# Side-chain replacements in a minibinder against an oyster FZ domain-containing protein

The target is an FZ domain-containing protein from the Pacific oyster, Crassostrea gigas. Its binding site consists mostly of loops, which present hydrophobic side chains among polar and charged ones.

Target sequence: MAGGSMLTLFHLVMIYHSASLPQWVYRVDSCPDPKNISQWIEASKKLNCYHNLTSNNPTEQERIYHCLPSSFLNETLEFCSRSVLINSGNCPVYSYEFGTSNTPISYNCTDFISGCPTVMFKSKEVYKFPMCLNLRPKLRCFEAEKNCLSNT

Starting minibinder, 68 residues: VVRLSPEEYAMFERIKAQMAKSASPERAKRYRGLTVSQLLYLLLYNGADADDLSDEQIAFLSRVSKRQ

Structure prediction before any mutation:
């Protein structure tokens, strides 16, 4: 019954735009430089994903540093999540799902002029594909998208 | 349906074991029960735990996935 869910989805979107972020998710102006692995390591240590869990369950409780665009392409976020496989032709993005995990989802980038990944990769390693981090937040597009218009 | 050599089948079993190492008990049980076709299908939804996979294992998955 999709009709009954329409009010719920609308209400969820309104809450999403005004609510605070989950624990261990932070807004940043930009991710660390994709060409500087030391900056990625330092950002990971600063966020401290792995020290906020008990050591009783090491497989599920360890979280991995990520820095990604949001699914709405309006901002960049750093957060703790499990690392997942991203299929070729996609960039990983952060999903604003109320009460859900921080697990990255896919954004189809096959329309990029260049730089769309052509291999599978781990979401934590997005820095290997800099065009997946090159966002125009005001325009809600990636710089590499054909239709990403400049307002300058 | 993908036809695999015995060596390729053994690689899939190792990959499932590696994915299970970083997964919750519930997801680990699911991974151990997947067929090759089911695992390849799962990759389309980006829900597969990847932290313990090697670059070589990921490259293998990418190659087999493209043979479809």
């Amino acid at each position: 019954m999709a009709g009954g869910s329409m009010l719920t989805l609308f209400h969820l979107v309104m809450i999403y735009h005004s609510a605070s972020l989950p624990q261990w998710v932070y807004r940043v102006d930009s991710c660390p430089d994709p060409k500087n692995i030391s900056q990625w390591i330092e950002a990971s240590k600063k966020l401290n994903c792995y020290h906020n869990l008990t050591s009783n369950n090491p497989t599920e409780q360890e979280r991995i540093y990520h820095c990604l665009p949001s699914s709405f392409l309006n901002e960049t976020l750093e957060f703790c999540s499990r690392s997942v496989l991203i299929n070729s032709g996609n960039c990983p993005v952060y999903s604003y799902e109320f009460g859900t995990s921080n697990t990255p989802i896919s954004y189809n980038c096959t329309d990029f002029i260049s730089g769309c990944p052509t291999v599978m990769f781990k979401s934590k390693e997005v820095y290997k594909f800099p065009m997946c981090l090159n966002l125009r937040p005001k325009l809600r597009c990636f710089e590499a998208e054909k239709n990403c218009l400049s307002n300058t | 349906v993908v036809r695999l050599s015995p060596e390729e089948y053994a690689m899939f079993e190792r990959i499932k074991a590696q994915m299970a190492k970083s997964a919750s008990p519930e997801r680990a049980k699911r991974y151990r029960g997947l067929t090759v076709s089911q695992l390849l299908y799962l990759l389309l939804y980006n829900g597969a735990d990847a932290d313990d996979l090697s670059d070589e294992q990921i490259a293998f998955l990418s190659r087999v996935s493209k043979r479809q």

Two target stretches, R82 to S88 and T118 to E125, supply most of the site. The binder faces them with helix 3, helix 4 and the loop between. Each variant is built on the best design so far, called the template, and compared with it. All structures and outcomes here are computed predictions, untested by experiment.

## S22K

Binder S22, in helix 1, only grazes target T59 and E60. Its replacement by lysine is disfavored by the calculation. The variant has no reliable pose, so although lysine could in principle pair with E60, there are no contacts to explain the result.

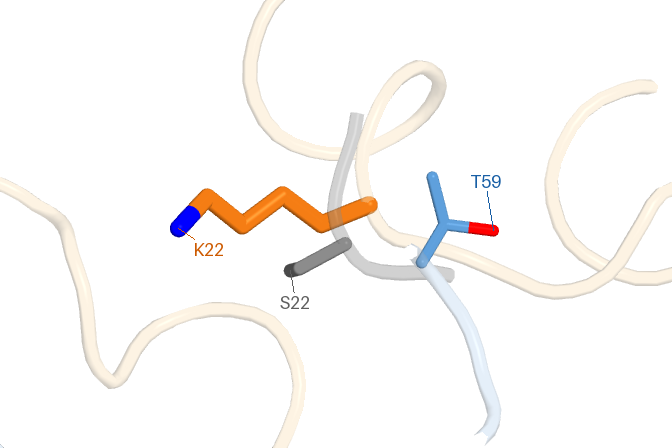
S22K laid onto the template's pose near target T59, with the old side chain gray, the new one orange and target residues blue. These views use one predicted model apiece and draw its polar contacts as dashes; the discussion ignores those that don't recur across predictions.

## G47D

G47, in the binder's loop, lies at the edge of contact with target R82 and V84. The calculation strongly disfavors aspartate here and cannot place the binder with confidence. Glycine may permit a backbone shape or close approach that matters more than an acid near R82.

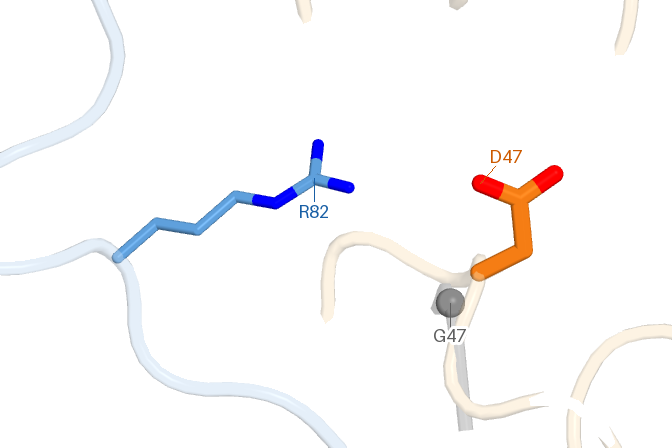
G47D beside target R82.

## G47W and I58M

The same glycine becomes tryptophan, while methionine replaces I58, a helix 4 residue resting against target L85, M120 and K122. The pair is heavily disfavored, and no dependable pose emerges. Crowding in the loop is plausible, but either replacement could be responsible.

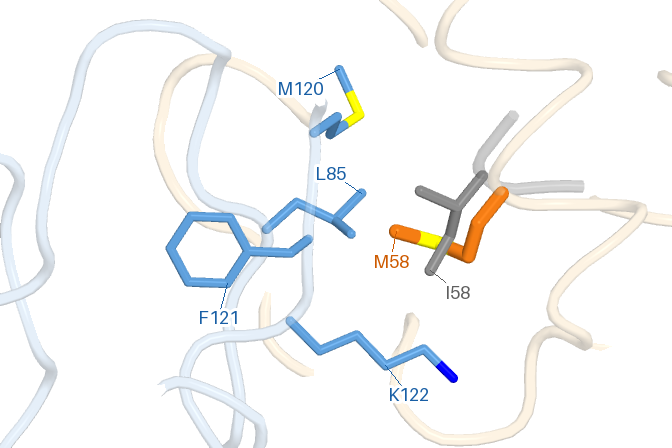
I58M with target L85, M120, F121 and K122.

## L43M

Binder L43, in helix 3, leans on target L85. With methionine there, the calculation is essentially indifferent, and the template keeps leucine. M43 still meets L85, suggesting that another hydrophobic side chain can do the job. Elsewhere, binder R27 loses its salt bridge to target E60.

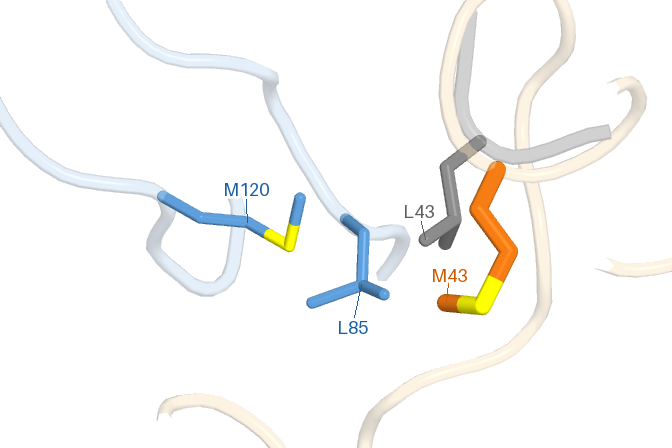
L43M with target L85 and M120.

## S62V

Binder S62, in helix 4, lightly brushes target V119 and M120. Valine in its place is strongly disfavored, leaving no trustworthy pose. Its branched side chain may need more room than exists between this helix and the target.

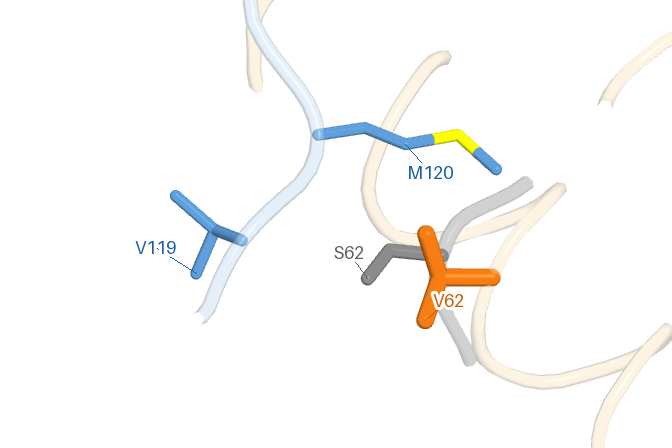
S62V overlaid on the template's pose beside target V119 and M120.

## S62G

The same serine, marginally in contact with V119 and M120, now becomes glycine. The calculation strongly favors this variant, which becomes the template.

G62 itself only skims M120. However, binder L44 now packs against target M120, and binder S65 hydrogen-bonds to target N87. Binder S24 loses contact with target E60, and binder D49 loses its salt bridge to target R82. Glycine usually costs helix stability, but removing the side chain probably lets neighboring residues settle onto the target, which also fits the valine result.

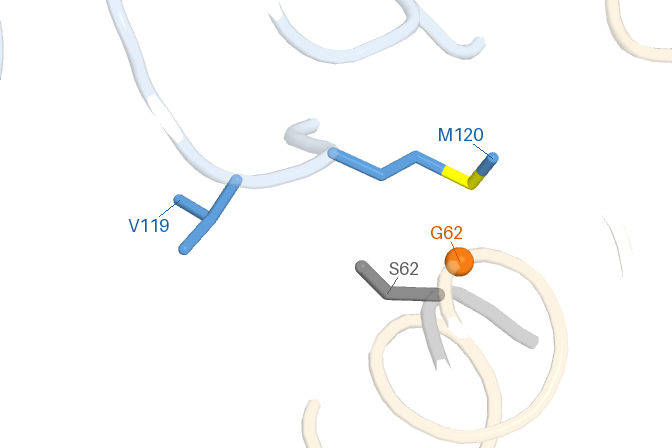
S62G beside target V119 and M120.

## E8D

Binder E8, in helix 1, has no persistent target contact. Shortening it to aspartate is disfavored by a wide margin. D8 makes no steady contact either, while the binder's loop loses the G47 backbone hydrogen bond to target R82 and the packing of D51 against target S83. Aspartate's lower helix propensity might act through the fold, but local contacts offer no explanation.

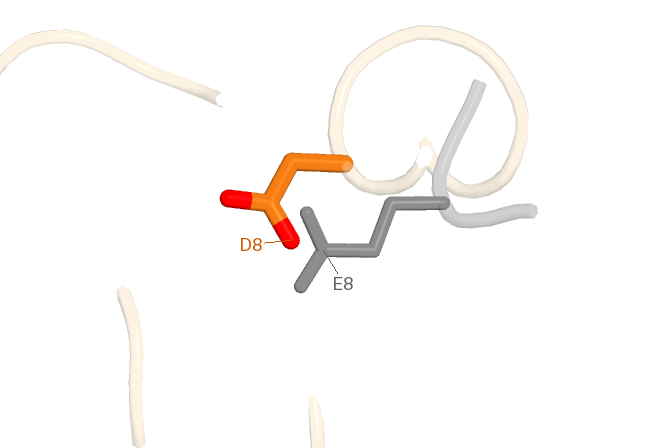
E8D, with no target residue close enough to draw.

## A50E

Binder A50 forms a backbone-to-backbone hydrogen bond with target S83 and nestles against V84 and L85. Glutamate at this loop position is strongly disfavored.

E50 holds no steady contact. Binder L44, D49 and D51 lose their packing against target M120, R82 and I64, respectively, and the backbone of binder L43 now bonds to that of target L85. A long, charged side chain probably cannot occupy alanine's snug, nonpolar setting.

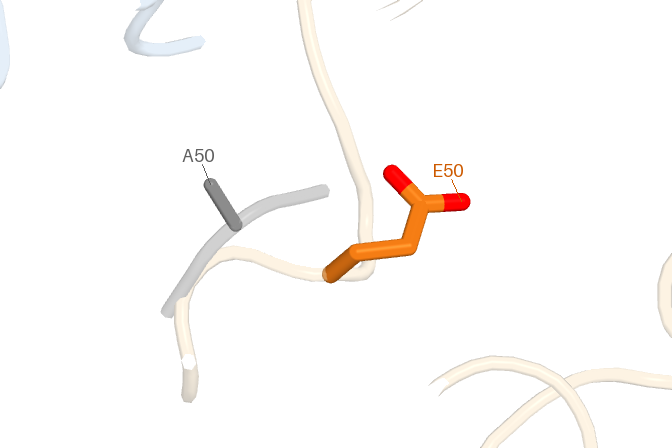
A50E, with the template laid onto the variant's pose and no target residue within drawing range.

## I58M and L61F

In binder helix 4, I58 contacts target L85, M120 and K122, and L61 contacts M120. Replacing them with methionine and phenylalanine gives a variant that the calculation sharply disfavors.

M58 touches L85, F121 and K122, and F61 retains M120, but the pose shifts. Binder N46 gains contacts with target R82 and V84, while the backbone bonds from G47 and A50 and the packing of L44 disappear. Added bulk may displace the binder, though neither replacement is tested alone.

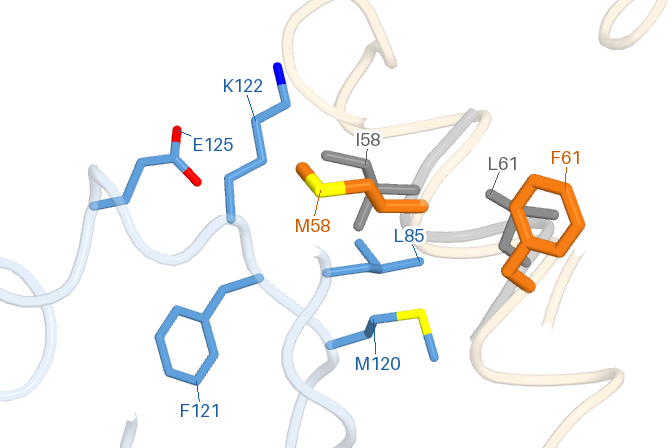
I58M and L61F with target L85, M120, F121, K122 and E125.

## A50W and I58E

Tryptophan replaces binder A50, which lies along target S83 to L85, and glutamate replaces I58, which meets L85, M120 and K122. Together they are strongly disfavored, with no credible docking. Tryptophan may be too large for the loop's close fit, and glutamate may bury a charge against hydrophobic residues; their effects cannot be separated.

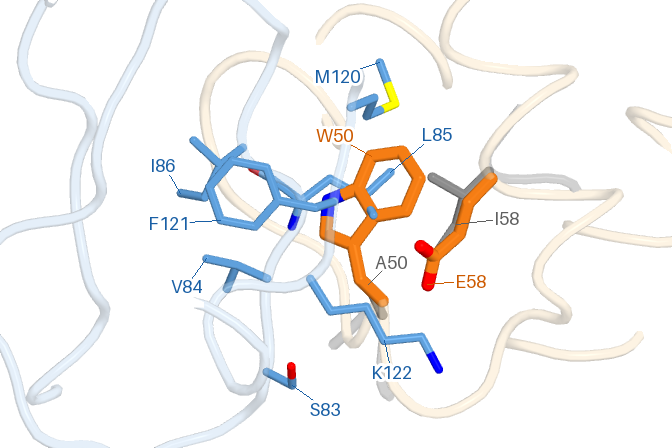
A50W and I58E on the template's pose, with target S83 to I86 and M120 to K122.

## S22I and D51K

Binder S22, just within reach of target T59, becomes isoleucine, and loop residue D51 becomes lysine. D51 touches target I64 and S83, hydrogen-bonds through its backbone to K122, and forms a salt bridge with K124. The calculation heavily disfavors the combination and finds no reliable pose. Swapping attraction to K124 for repulsion is a likely cause, although S22I may contribute.

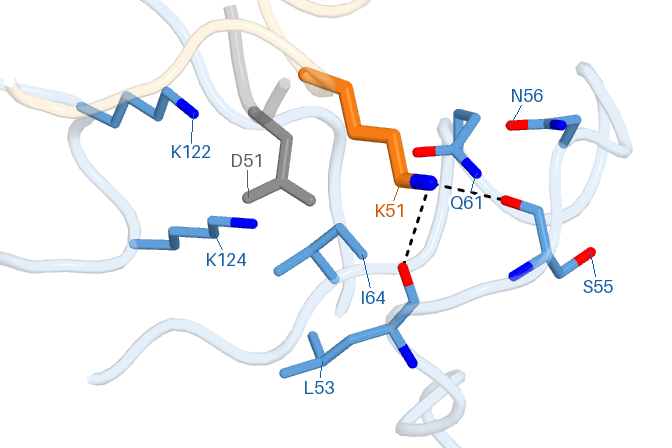
D51K among target residues including I64, K122 and K124.

## I58L

Binder I58, seated against target L85, M120 and K122, is exchanged for its isomer leucine. This variant is strongly disfavored, and its placement is uncertain. Since size and hydrophobicity hardly change, the position appears sensitive to where the side chain branches.

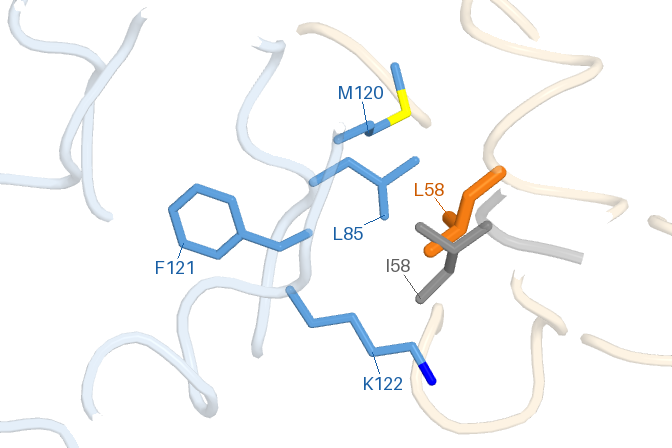
I58L with target L85, M120, F121 and K122.

## S22K and I58V

Lysine replaces binder S22, which grazes target T59, and valine replaces I58 on the patch of L85, M120 and K122. The calculation favors the pair, and both enter the template.

K22 has no steady contact in this model, whereas V58 keeps isoleucine's partners and adds target F121. Valine preserves branching at the beta carbon with less bulk, which may suit a tight site. S22K alone is disfavored on the starting design, which points toward valine as the useful replacement, but I58V is never isolated.

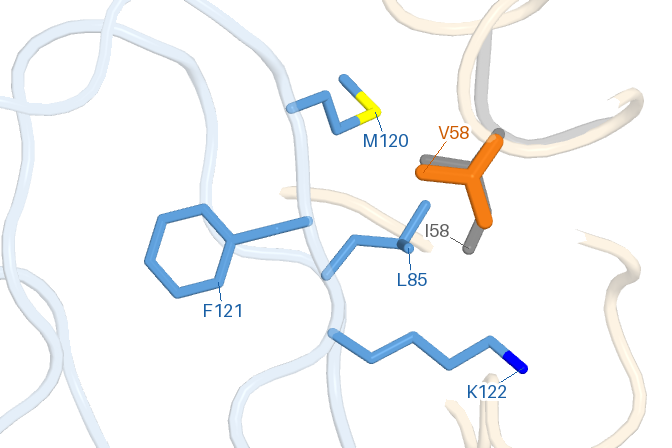
I58V with target L85, M120, F121 and K122.

## L43F

Binder L43, which rests on target L85, becomes phenylalanine. The replacement is favored and is carried forward. F43 has the same partner, so the contacts alone do not explain the gain. A broad, rigid ring may cover L85 better than leucine or methionine does.

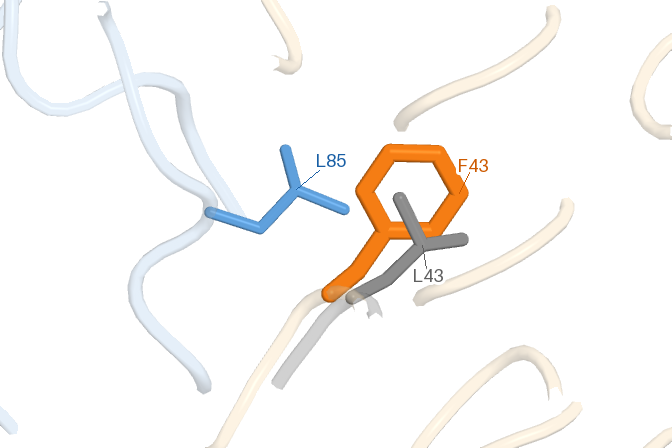
L43F beside target L85.

## L40Y

Binder L40 sits in helix 3 without lasting target contact. The calculation strongly disfavors tyrosine here. Y40 also lacks a steady partner, leaving the cause unclear; the larger, more polar side chain might disturb the binder's own packing.

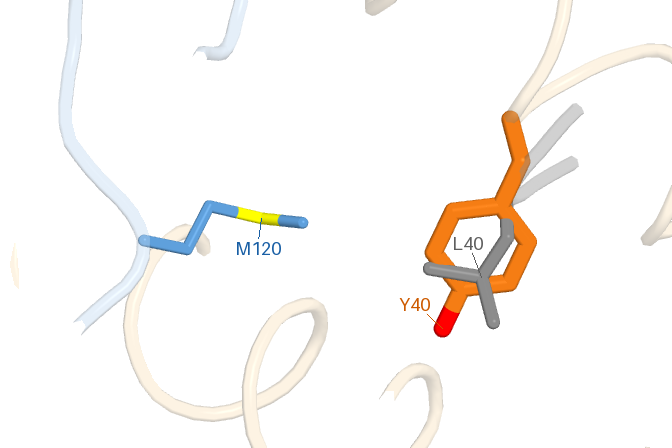
L40Y with target M120.

## S65A

Binder S65, in helix 4, hydrogen-bonds to target N87. Alanine there is neither favored nor disfavored, so serine stays. A65 makes only glancing contact with N87 and M120. The hydrogen bond may be worth little, or alanine's preference for helices may offset its loss.

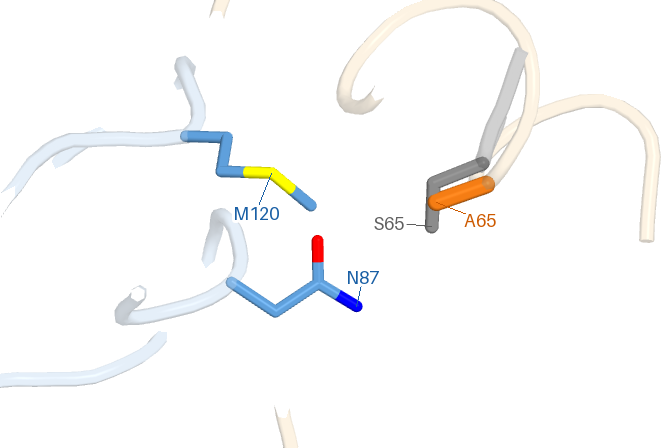
S65A with target N87 and M120.

## R14S

Binder R14, in helix 1, has no regular partner on the target. Serine leaves the prediction about level, and the template is unchanged. S14 likewise makes no steady contact, consistent with a position that contributes little to the interface.

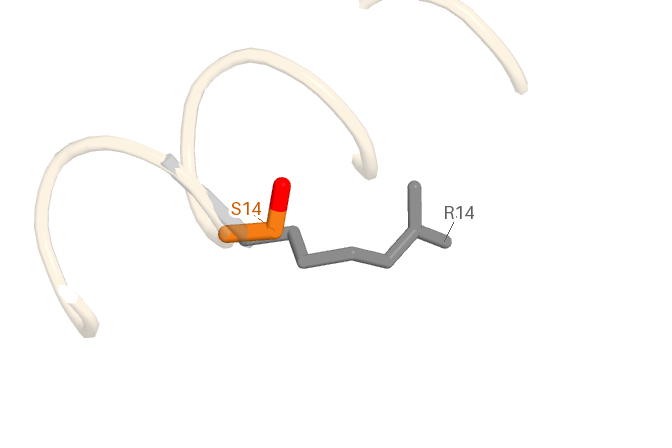
R14S, with no target residue near enough to show.

## The final design

The best design carries S22K, L43F, I58V and S62G. The calculation strongly favors it over the start and predicts its interface with confidence.

Final sequence: VVRLSPEEYAMFERIKAQMAKKASPERAKRYRGLTVSQLLYLFLYNGADADDLSDEQVAFLGRVSKRQ

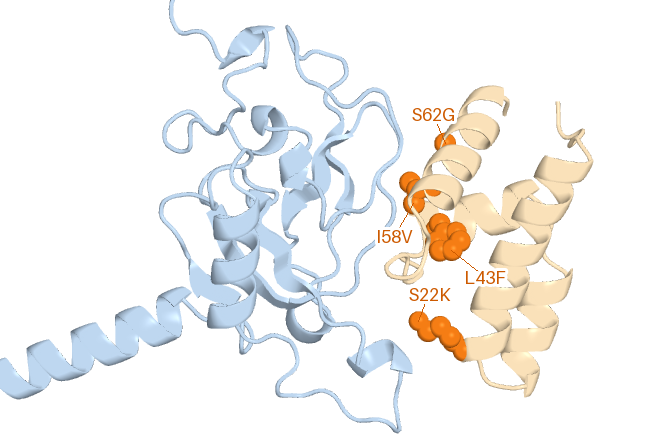
The final complex, with the target pale blue, the binder pale orange and side chains that differ from the start as orange spheres.

## What this target wants from a binder

The predictions favor a closely fitted hydrophobic surface over target L85 and M120, supplied by binder F43, L44, L53 and V58. Phenylalanine is preferred at position 43, while position 58 appears to need a compact, beta-branched residue. At position 62, glycine is preferred over serine, and serine over valine.

The favored loop keeps G47 and A50 small, with their backbones hydrogen-bonded to target R82 and S83. The backbones of binder D51 and L53 bond to target K122, and the acidic side chain of D51 pairs with target K124. In the final model, binder K22 also forms a salt bridge with target E62, and binder K66 bonds to the backbone of target T118, though the value of these contacts is unclear. The S65 hydroxyl seems dispensable.

The predictions argue against bulk or charge at positions 47 and 50, leucine at 58 and valine at 62. Methionine or glutamate at 58, phenylalanine at 61 and lysine at 51 are suspect, though seen only in pairs. Positions without steady target contact also call for care, since E8D and L40Y are both strongly disfavored.